The target was a DUF835 domain-containing protein from Flavobacterium: MNLFEECIEVLGESARVLDKTETDIVFKKFENSVPITWYGRIDWENLNDFEEIQNSKEILNHIRAEDKCLVLWNDMSLPVIETTVASFLENIDDVLEVSFDTWLVVNSKNVIIEFFHDRLIKLVKTNYGLLG

The starting binder was a nanobody: QVQLVESGGGLVQPGGSLRLSCAASGFTISTYLMGWYRQAPGKQRELVARFASGVFSDYADSVKGRFTISGDNAKNTVYLQMNSLKPEDTAVYYCNAILRVGGLRGDSYKYWGQGTQVTVSS

The predicted pose of the binder on its target:
């Protein structure tokens, strides 16, 4: 069982795996909402008013545990999943092991969060209509 | 013609060191996301380290603090310095180069080397 499959098993009923069409739409909107570097990460140098976060639970200062969120892995072979912020935080190690780069998108709050493998976390609030 | 040629693998005792080299031709390493992957028998290939020249280096947790990825633009070569080697580091190590041209989900140019064997055993 690969790391993605282990992650899905751990999340259980809280996770919905998006199909290819849904995944492509999510990534297209994501890439239109924030600048992306040539090496495939958010270009934070070209964003205003982003925040660095020291502890993953501090994201709850910006979003709610019951909010739905989308998990985006920087791996072309992987789908997007939908879950809750609570489930994501409870299983964060399993989610983040799937890829070196992971993004959390919370549409209800217009928040995007990038998790680097080295524990660096950056959060931005975007304009209305990020994924809507 | 794009080519990646790994070298520097071999047999080493636990605690020893090796330096792998990946000589690139047909492109400039400073314009690609360079990486080292490894594959142990019966396991899937896993990412070990990534290098974007002048931007960042990052590492799998299992090798952080022991391995260092670097590049020499003049020689168009990427290196993996492996220190404090352990039996679980035994694998074929592959050099990889990626250039994304269609965004995160679009087309990319992806190239692999032939691999070089690293064996850590007493």
């Amino acid at each position: 069982m690969n790391l993605f499959e282990e992650c899905i098993e751990v999340l259980g009923e809280s996770a919905r795996v998006l199909d290819k069409t849904e995944t492509d739409i999510v990534f297209k909107k994501f890439e239109n909402s924030v600048p992306i570097t040539w090496y495939g990460r958010i270009d934070w140098e070209n964003l205003n008013d982003f925040e660095e976060i020291q502890n993953s639970k501090e994201i709850l200062n910006h979003i709610r545990a019951e909010d739905k969120c989308l998990v985006l892995w920087n791996d072309m072979s992987l789908p997007v999943i939908e879950t809750t912020v609570a489930s994501f935080l409870e299983n964060i190690d399993d989610v983040l092991e799937v890829s070196f780069d992971t993004w959390l998108v919370v549409n209800s709050k217009n928040v995007i969060i990038e998790f680097f493998h080295d524990r660096l976390i950056k959060l931005v609030k975007t304009n209305y209509g990020l994924l809507g | 013609q794009v080519q990646l040629v790994e070298s520097g693998g071999g047999l080493v005792q636990p605690g020893g060191s090796l330096r792998l080299s990946c000589a690139a031709s047909g492109f400039t390493i400073s314009t690609y996301l360079m990486g080292w992957y490894r594959q142990a028998p019966g396991k899937q290939r896993e990412l070990v380290a990534r290098f974007a020249s002048g931007v960042f280096s990052d590492y799998a947790d299992s090798v952080k603090g022991r391995f260092t990825i670097s590049g020499d633009n003049a020689k168009n070569t990427v290196y993996l310095q492996m220190n404090s080697l352990k039996p679980e580091d035994t694998a074929v190590y592959y050099c990889n180069a990626i250039l994304r041209v269609g965004g995160l989900r679009g087309d990319s140019y992806k190239y692999w080397g032939q691999g070089t064997q690293v064996t850590v055993s007493s």

Residues are numbered sequentially along each chain, not by an antibody scheme. The site on the target included an aromatic loop bearing Trp38 and Tyr39, a helix face with Phe27 and Glu31, a stretch around Met76, and a patch formed by Arg41, Phe100, Asp101 and His117. At the outset, the binder's CDR2 loop covered that patch and the aromatic loop, while CDR3 reached the helix and Met76. All structures and binding effects described here were computed, and none was tested by experiment.

## Variant 1: Val55Phe + Ser108Gly

Val55Phe + Ser108Gly left computed binding about level with the starting design, which remained the incumbent, or best design so far. The larger ring at CDR2 position 55 kept valine's contact with target Tyr39 and also reached Trp38. Glycine at CDR3 position 108 gave up a faint contact with target Met76.

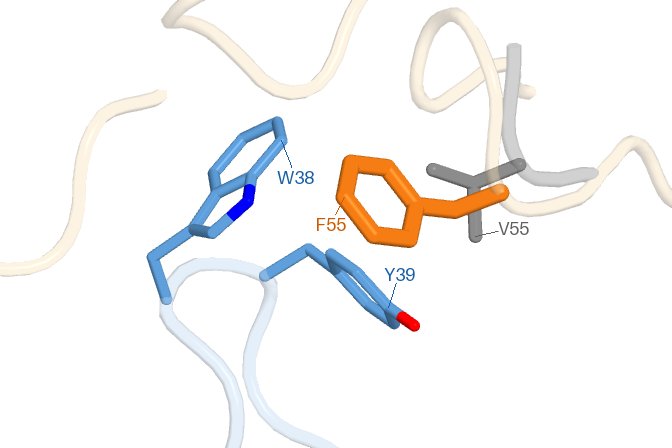
Val55Phe beside target Trp38 and Tyr39, with the old side chain in gray, the new one in orange and target residues in blue. Only one of the repeated predictions is pictured each time, with dashes for its possible hydrogen bonds; the discussion ignores those that don't recur across predictions.

## Variant 2: Val55Tyr

Val55Tyr was neither favored nor disfavored by the calculation, so the incumbent stayed. Like phenylalanine, tyrosine lay against both Trp38 and Tyr39 of the target, where valine met only Tyr39. Extra aromatic contact from this position apparently added little.

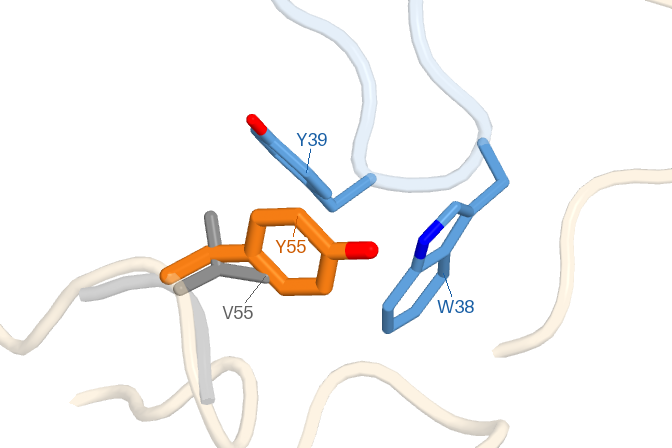
Val55Tyr with target Trp38 and Tyr39.

## Variant 3: Gly103Ala + Leu104Ile

With Gly103Ala + Leu104Ile, computed binding went up, and both CDR3 mutations were carried forward. Isoleucine occupied leucine's largely hydrophobic niche among target Phe27, Phe30, Glu31, Ile36, Gly40 and Trp103, keeping the backbone hydrogen bond to Glu31. Alanine grazed target Glu31, as glycine had, and also Ile36.

Nearby, binder Leu99 and Arg100 came against target Trp38, with Arg100 forming a backbone-to-backbone hydrogen bond, while binder Arg105 lost its bond to the target's Met76 backbone. Alanine and the β-branched isoleucine both restrict a backbone more than the residues they replaced, so the pair may have reshaped the loop. Neither was tested alone.

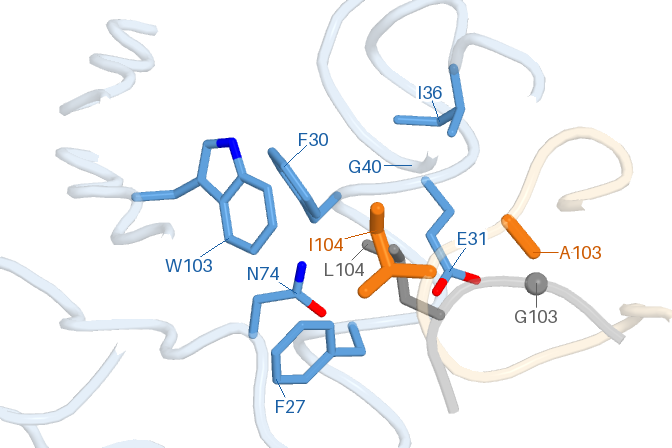
Gly103Ala + Leu104Ile among target Phe27, Phe30, Glu31, Ile36 and Trp103.

## Variant 4: Arg105Met

Arg105Met was strongly disfavored by the calculation and was dropped. This CDR3 arginine had rested against target Phe27 and Met76 while hydrogen bonding to the backbone of Trp73, Asp75 and Leu78. Methionine kept the nonpolar contacts, but its side chain cannot donate hydrogen bonds. Binder Ile104 also lost contact with target Phe27, Glu31 and Ile36, suggesting that arginine had helped hold its neighbor in place.

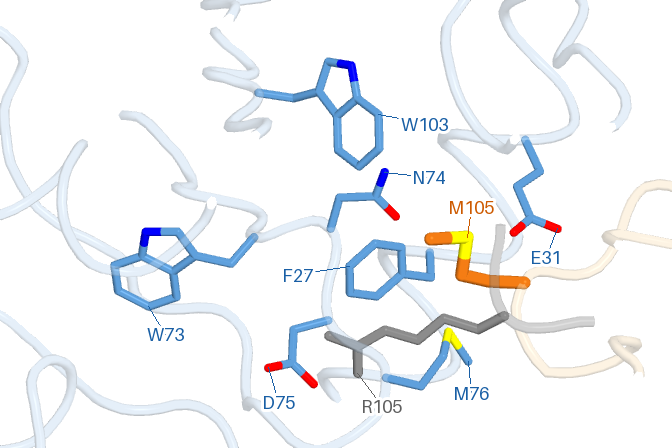
Arg105Met with target Phe27, Glu31, Trp73, Asp75 and Met76.

## Variant 5: Leu99Lys

Leu99Lys made the nanobody more likely to bind, by the model, and joined the incumbent. Leucine at this CDR3 position had leaned on target Trp38, whereas lysine only brushed it. No new interaction appeared, so the contacts did not explain the gain.

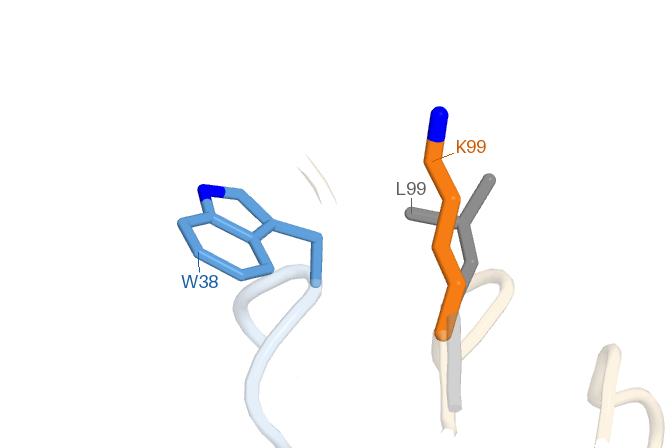
Leu99Lys beside target Trp38.

## Variant 6: Val101Leu

The calculation favored Val101Leu, and it was kept. Neither side chain at this CDR3 position made lasting contact with the target. An effect on the loop's own shape was possible, but the interface offered no explanation.

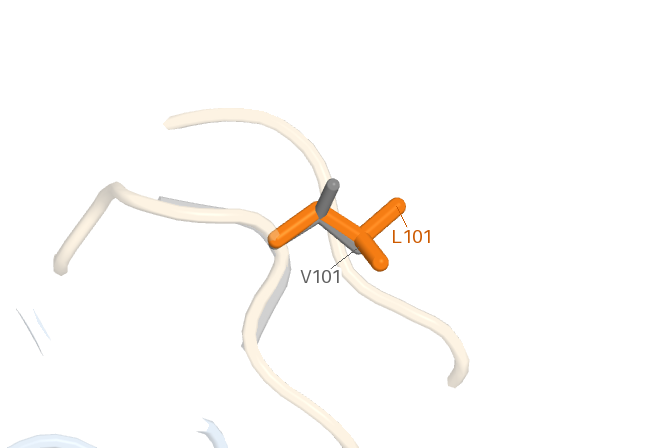
Val101Leu, with no target residue near enough to be drawn.

## Variant 7: Ser30His + Tyr59His + Arg100Tyr

Ser30His + Tyr59His + Arg100Tyr raised computed binding and became the incumbent. Binder position 30, in CDR1, still only skimmed target Trp38, and position 59, in CDR2, kept its backbone hydrogen bond to target His117.

Binder Tyr100 preserved arginine's backbone bond to target Trp38 and its contacts with Trp38 and Gly40, and added Tyr39. An uncharged side chain may have suited this aromatic loop better, although the gain could not be assigned to any one mutation.

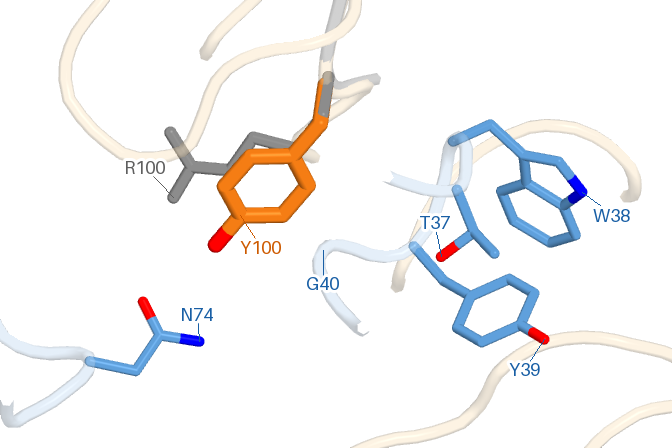
Arg100Tyr with target Trp38, Tyr39 and Gly40.

## Variant 8: Arg105Asn

Computed binding went down with Arg105Asn, and arginine was retained. Asparagine still touched target Phe27 and found a hydrogen bond to Asp24, but it lost the Met76 contact and the bonds to the Trp73, Asp75 and Leu78 backbone. Binder Ile104 traded contact with target Glu31 for Asn74. The short amide's new bond apparently could not replace what arginine's longer reach had provided.

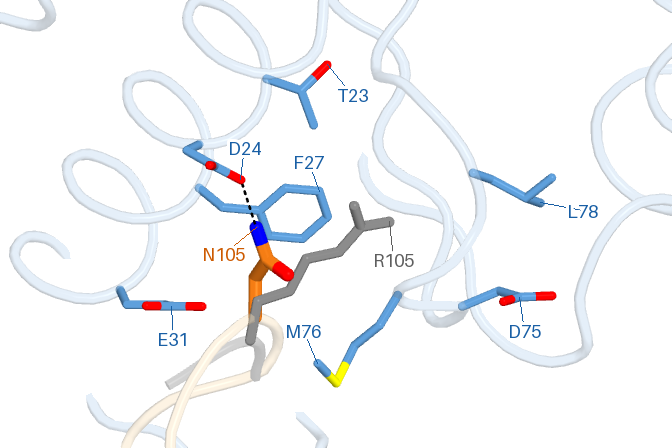
Arg105Asn with target Asp24, Phe27, Asp75, Met76 and Leu78.

## Variant 9: Ile98Leu

Ile98Leu made no appreciable difference to predicted binding and was not adopted. Both isomers made only glancing contact with target Trp38, consistent with a conservative swap at the edge of the interface.

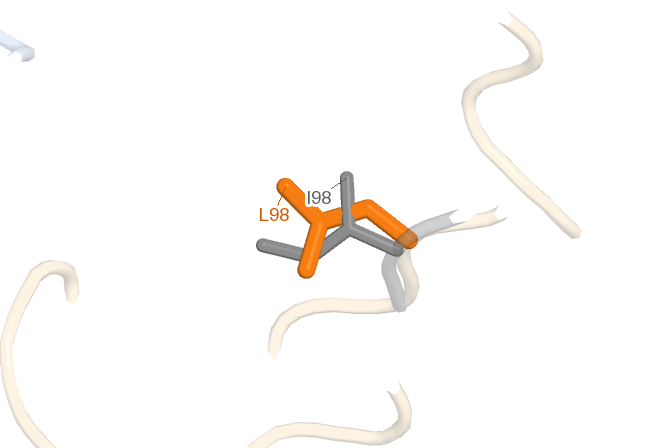
Ile98Leu, with no target residue close enough to appear.

## Variant 10: Arg50Lys + Tyr100Ser + Gly106Glu

Arg50Lys + Tyr100Ser + Gly106Glu was far less likely to bind than the incumbent, by the model. Lysine at CDR2 position 50 behaved like arginine, touching target Phe100 and forming a salt bridge with Asp101 while sitting near the like-charged Arg41. Binder Ser100 held on to target Trp38 but lost Tyr39 and Gly40, and binder Arg105 gained a bond to the target's Met76 backbone.

Glutamate at binder position 106 lost glycine's light contact with target Glu31. Reduced packing at 100, or an acidic and less flexible residue at 106, could have contributed, but the effects were not separated.

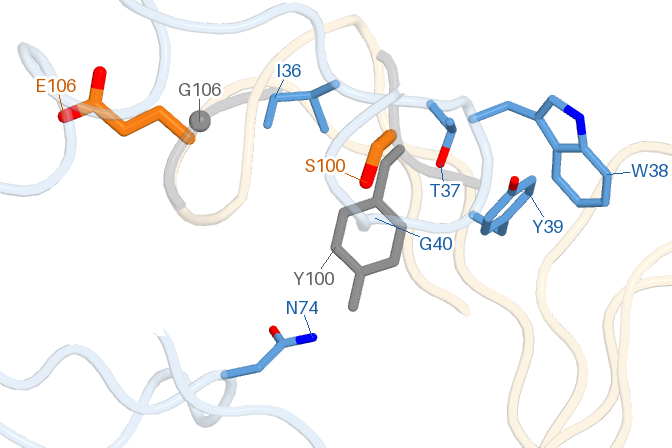
Tyr100Ser + Gly106Glu with target Ile36, Trp38, Tyr39 and Gly40.

## Variant 11: His59Tyr + Tyr100Lys + Ile104Phe

His59Tyr + Tyr100Lys + Ile104Phe sent computed binding sharply down and was discarded. Binder position 59 kept its backbone bond to target His117, while lysine at 100 restored a positive charge and lost target Tyr39. Binder Phe104 added target Phe30 and Arg41 to isoleucine's contacts.

Elsewhere, binder Asp58, Ala60 and Ala103 lost their packing against target His117, Phe100 and Glu31, respectively. The bulkier ring may have disturbed the wider fit, though the lysine could also have been responsible.

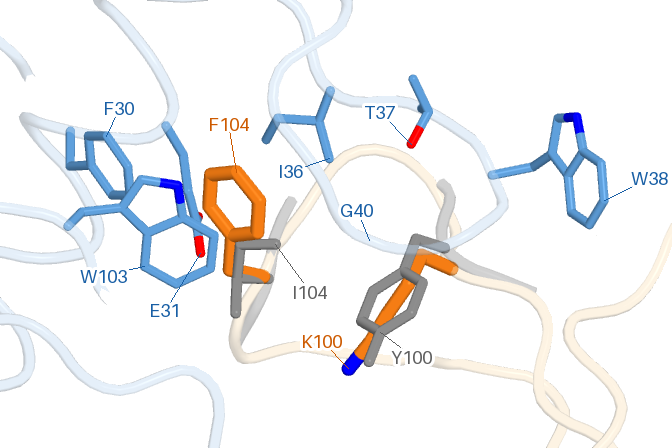
Tyr100Lys + Ile104Phe with target Phe30, Glu31, Ile36, Trp38 and Trp103.

## Variant 12: Asp58Ser + Tyr100Ser + Ala103Trp

The calculation heavily disfavored Asp58Ser + Tyr100Ser + Ala103Trp, leaving the incumbent in place. The binder shifted on the target. Its new tryptophan met target Asp24, Phe27, Lys28 and Met76, where alanine had rested on Glu31, and its Leu101 reached target Phe30 and Glu31.

However, the salt bridges from binder Asp58 to target Arg41 and from binder Arg50 to target Asp101 disappeared, as did the backbone bond to target His117. Binder Ser100 kept only its backbone bond to target Trp38. The new contacts apparently did not repay these losses.

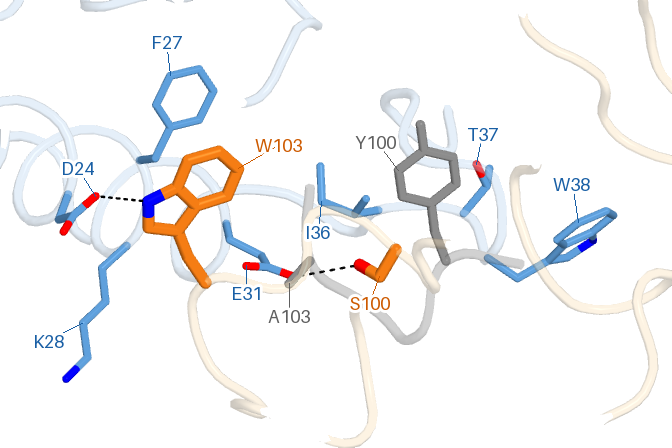
Tyr100Ser + Ala103Trp with target Asp24, Phe27, Lys28, Glu31 and Trp38.

## Variant 13: Phe56Tyr + Arg105Tyr + Lys110Ala

Computed binding fell steeply with Phe56Tyr + Arg105Tyr + Lys110Ala, and none was kept. Binder Tyr56 retained target Tyr39 and Arg41 and added Phe116, while alanine at 110 lost a marginal contact with target Met76.

Binder Tyr105 hydrogen bonded to the target backbone at Asp75 and Met76, but not at Trp73 or Leu78, and binder Ile104 parted from target Ile36. A hydroxyl was probably a poor substitute for arginine's broad, charged guanidinium group, though the other mutations may have contributed.

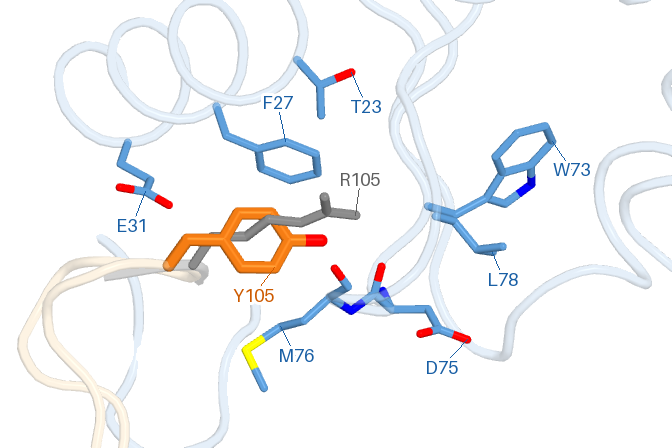
Arg105Tyr with target Phe27, Trp73, Asp75, Met76 and Leu78.

## Variant 14: Thr31Phe + Asp58His + His59Tyr

Thr31Phe + Asp58His + His59Tyr was less likely to bind, by the model, and was set aside. Phenylalanine in CDR1, like threonine, scarcely reached target Trp38. Binder His58 stayed against target Phe100 and His117 and hydrogen bonded to the latter, but gave up the salt bridge with Arg41.

Binder Tyr59 and Ala60 lost their target contacts, although binder Phe56 gained one with target His117. The missing charge pair was a plausible cause, but it was not isolated.

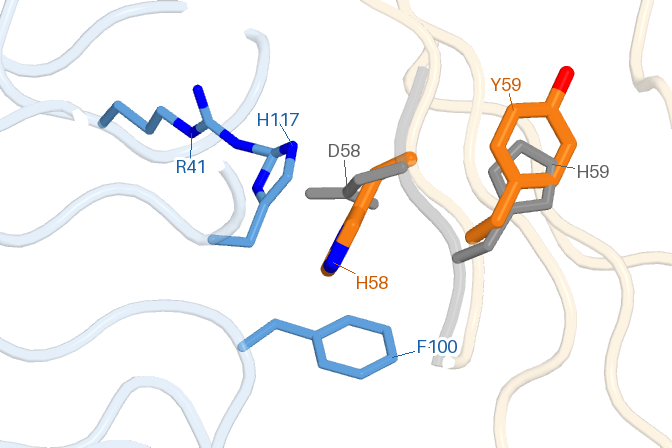
Asp58His + His59Tyr with target Arg41, Phe100 and His117.

## Variant 15: Phe56Val + Asp58Asn + Arg105Phe

Phe56Val + Asp58Asn + Arg105Phe was disfavored by a wide margin in the calculation, so the incumbent stood. Valine no longer reached target Tyr39 or Arg41, and neutral asparagine lost the Arg41 salt bridge and the His117 contact. Phenylalanine at 105 lay against target Phe27 and Met76, but its ring could not hydrogen bond to the nearby backbone. Each mutation removed interactions, so the cost may have been shared.

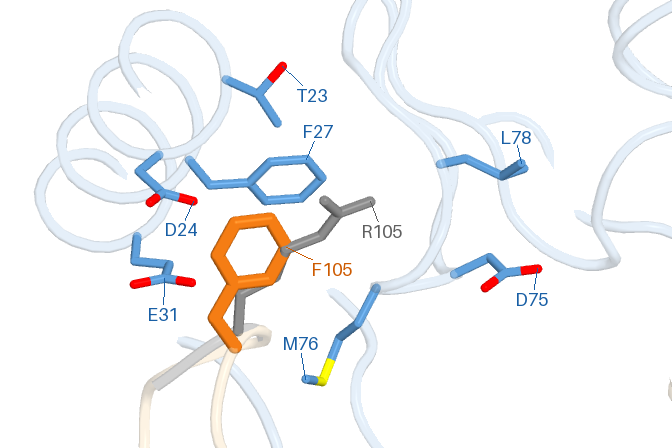
Arg105Phe with target Phe27, Glu31, Asp75, Met76 and Leu78.

## Variant 16: Tyr100Leu

With Tyr100Leu, computed binding was essentially unchanged, and tyrosine stayed. Leucine kept the backbone bond to target Trp38 and the contacts with Trp38 and Gly40, losing only Tyr39. That contact therefore seemed dispensable. Arginine and lysine had touched the same residues as leucine, hinting that uncharged bulk mattered more here than an aromatic ring.

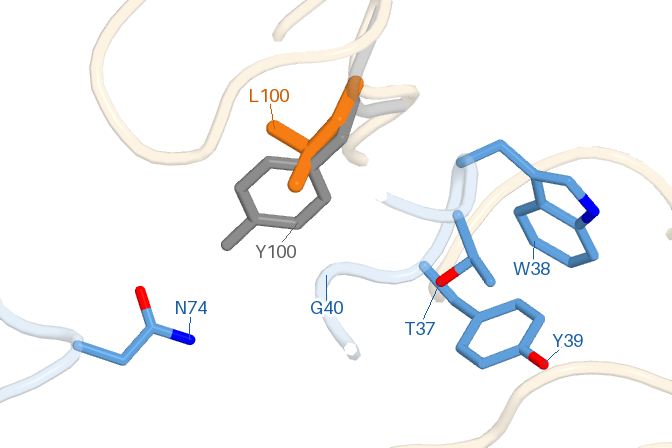
Tyr100Leu with target Trp38, Tyr39 and Gly40.

## The resulting design

The overall best was variant 7, which carried Ser30His + Tyr59His + Leu99Lys + Arg100Tyr + Val101Leu + Gly103Ala + Leu104Ile. The calculation favored it greatly over the start, and its interface was predicted with confidence.

Its sequence was: QVQLVESGGGLVQPGGSLRLSCAASGFTIHTYLMGWYRQAPGKQRELVARFASGVFSDHADSVKGRFTISGDNAKNTVYLQMNSLKPEDTAVYYCNAIKYLGAIRGDSYKYWGQGTQVTVSS

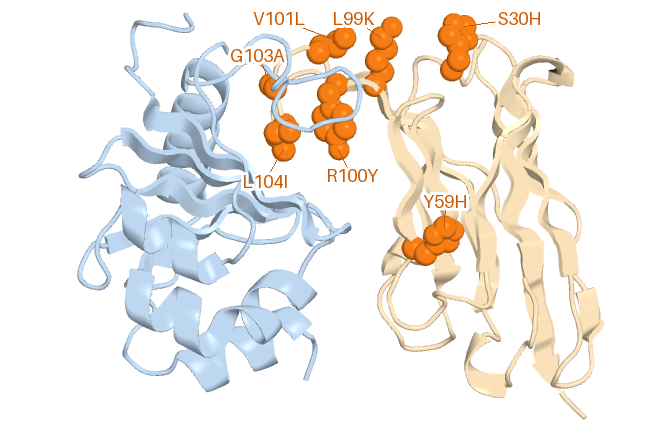
The whole final complex, with the target in pale blue, the binder in pale orange and side chains that differ from the start as orange spheres.

## What this target wanted

In CDR3, the predictions favored arginine at 105, lying against target Phe27 and Met76 and bonding to the backbone of Trp73, Asp75 and Leu78. Every variant that replaced it fared worse, including both single mutations. They also favored the binder pair Ala103 and Ile104 against the target helix, and a large uncharged residue at binder position 100, tyrosine or leucine, beside target Trp38. Binder Lys99 and Leu101 each improved computed binding without an evident contact to explain it.

In CDR2, the preferred models kept Phe56 against target Tyr39 and Arg41, Asp58 paired with target Arg41, and Arg50 paired with target Asp101. Aromatic rings at binder position 55 brought no clear benefit.

The predictions argued against removing the binder's negative charge at 58, placing serine or lysine at 100, or putting large rings at 103 or 104, though these warnings came only from combined mutations. Added contacts tended not to raise computed binding when they came at the expense of the salt bridges or of Arg105's hold on the target backbone.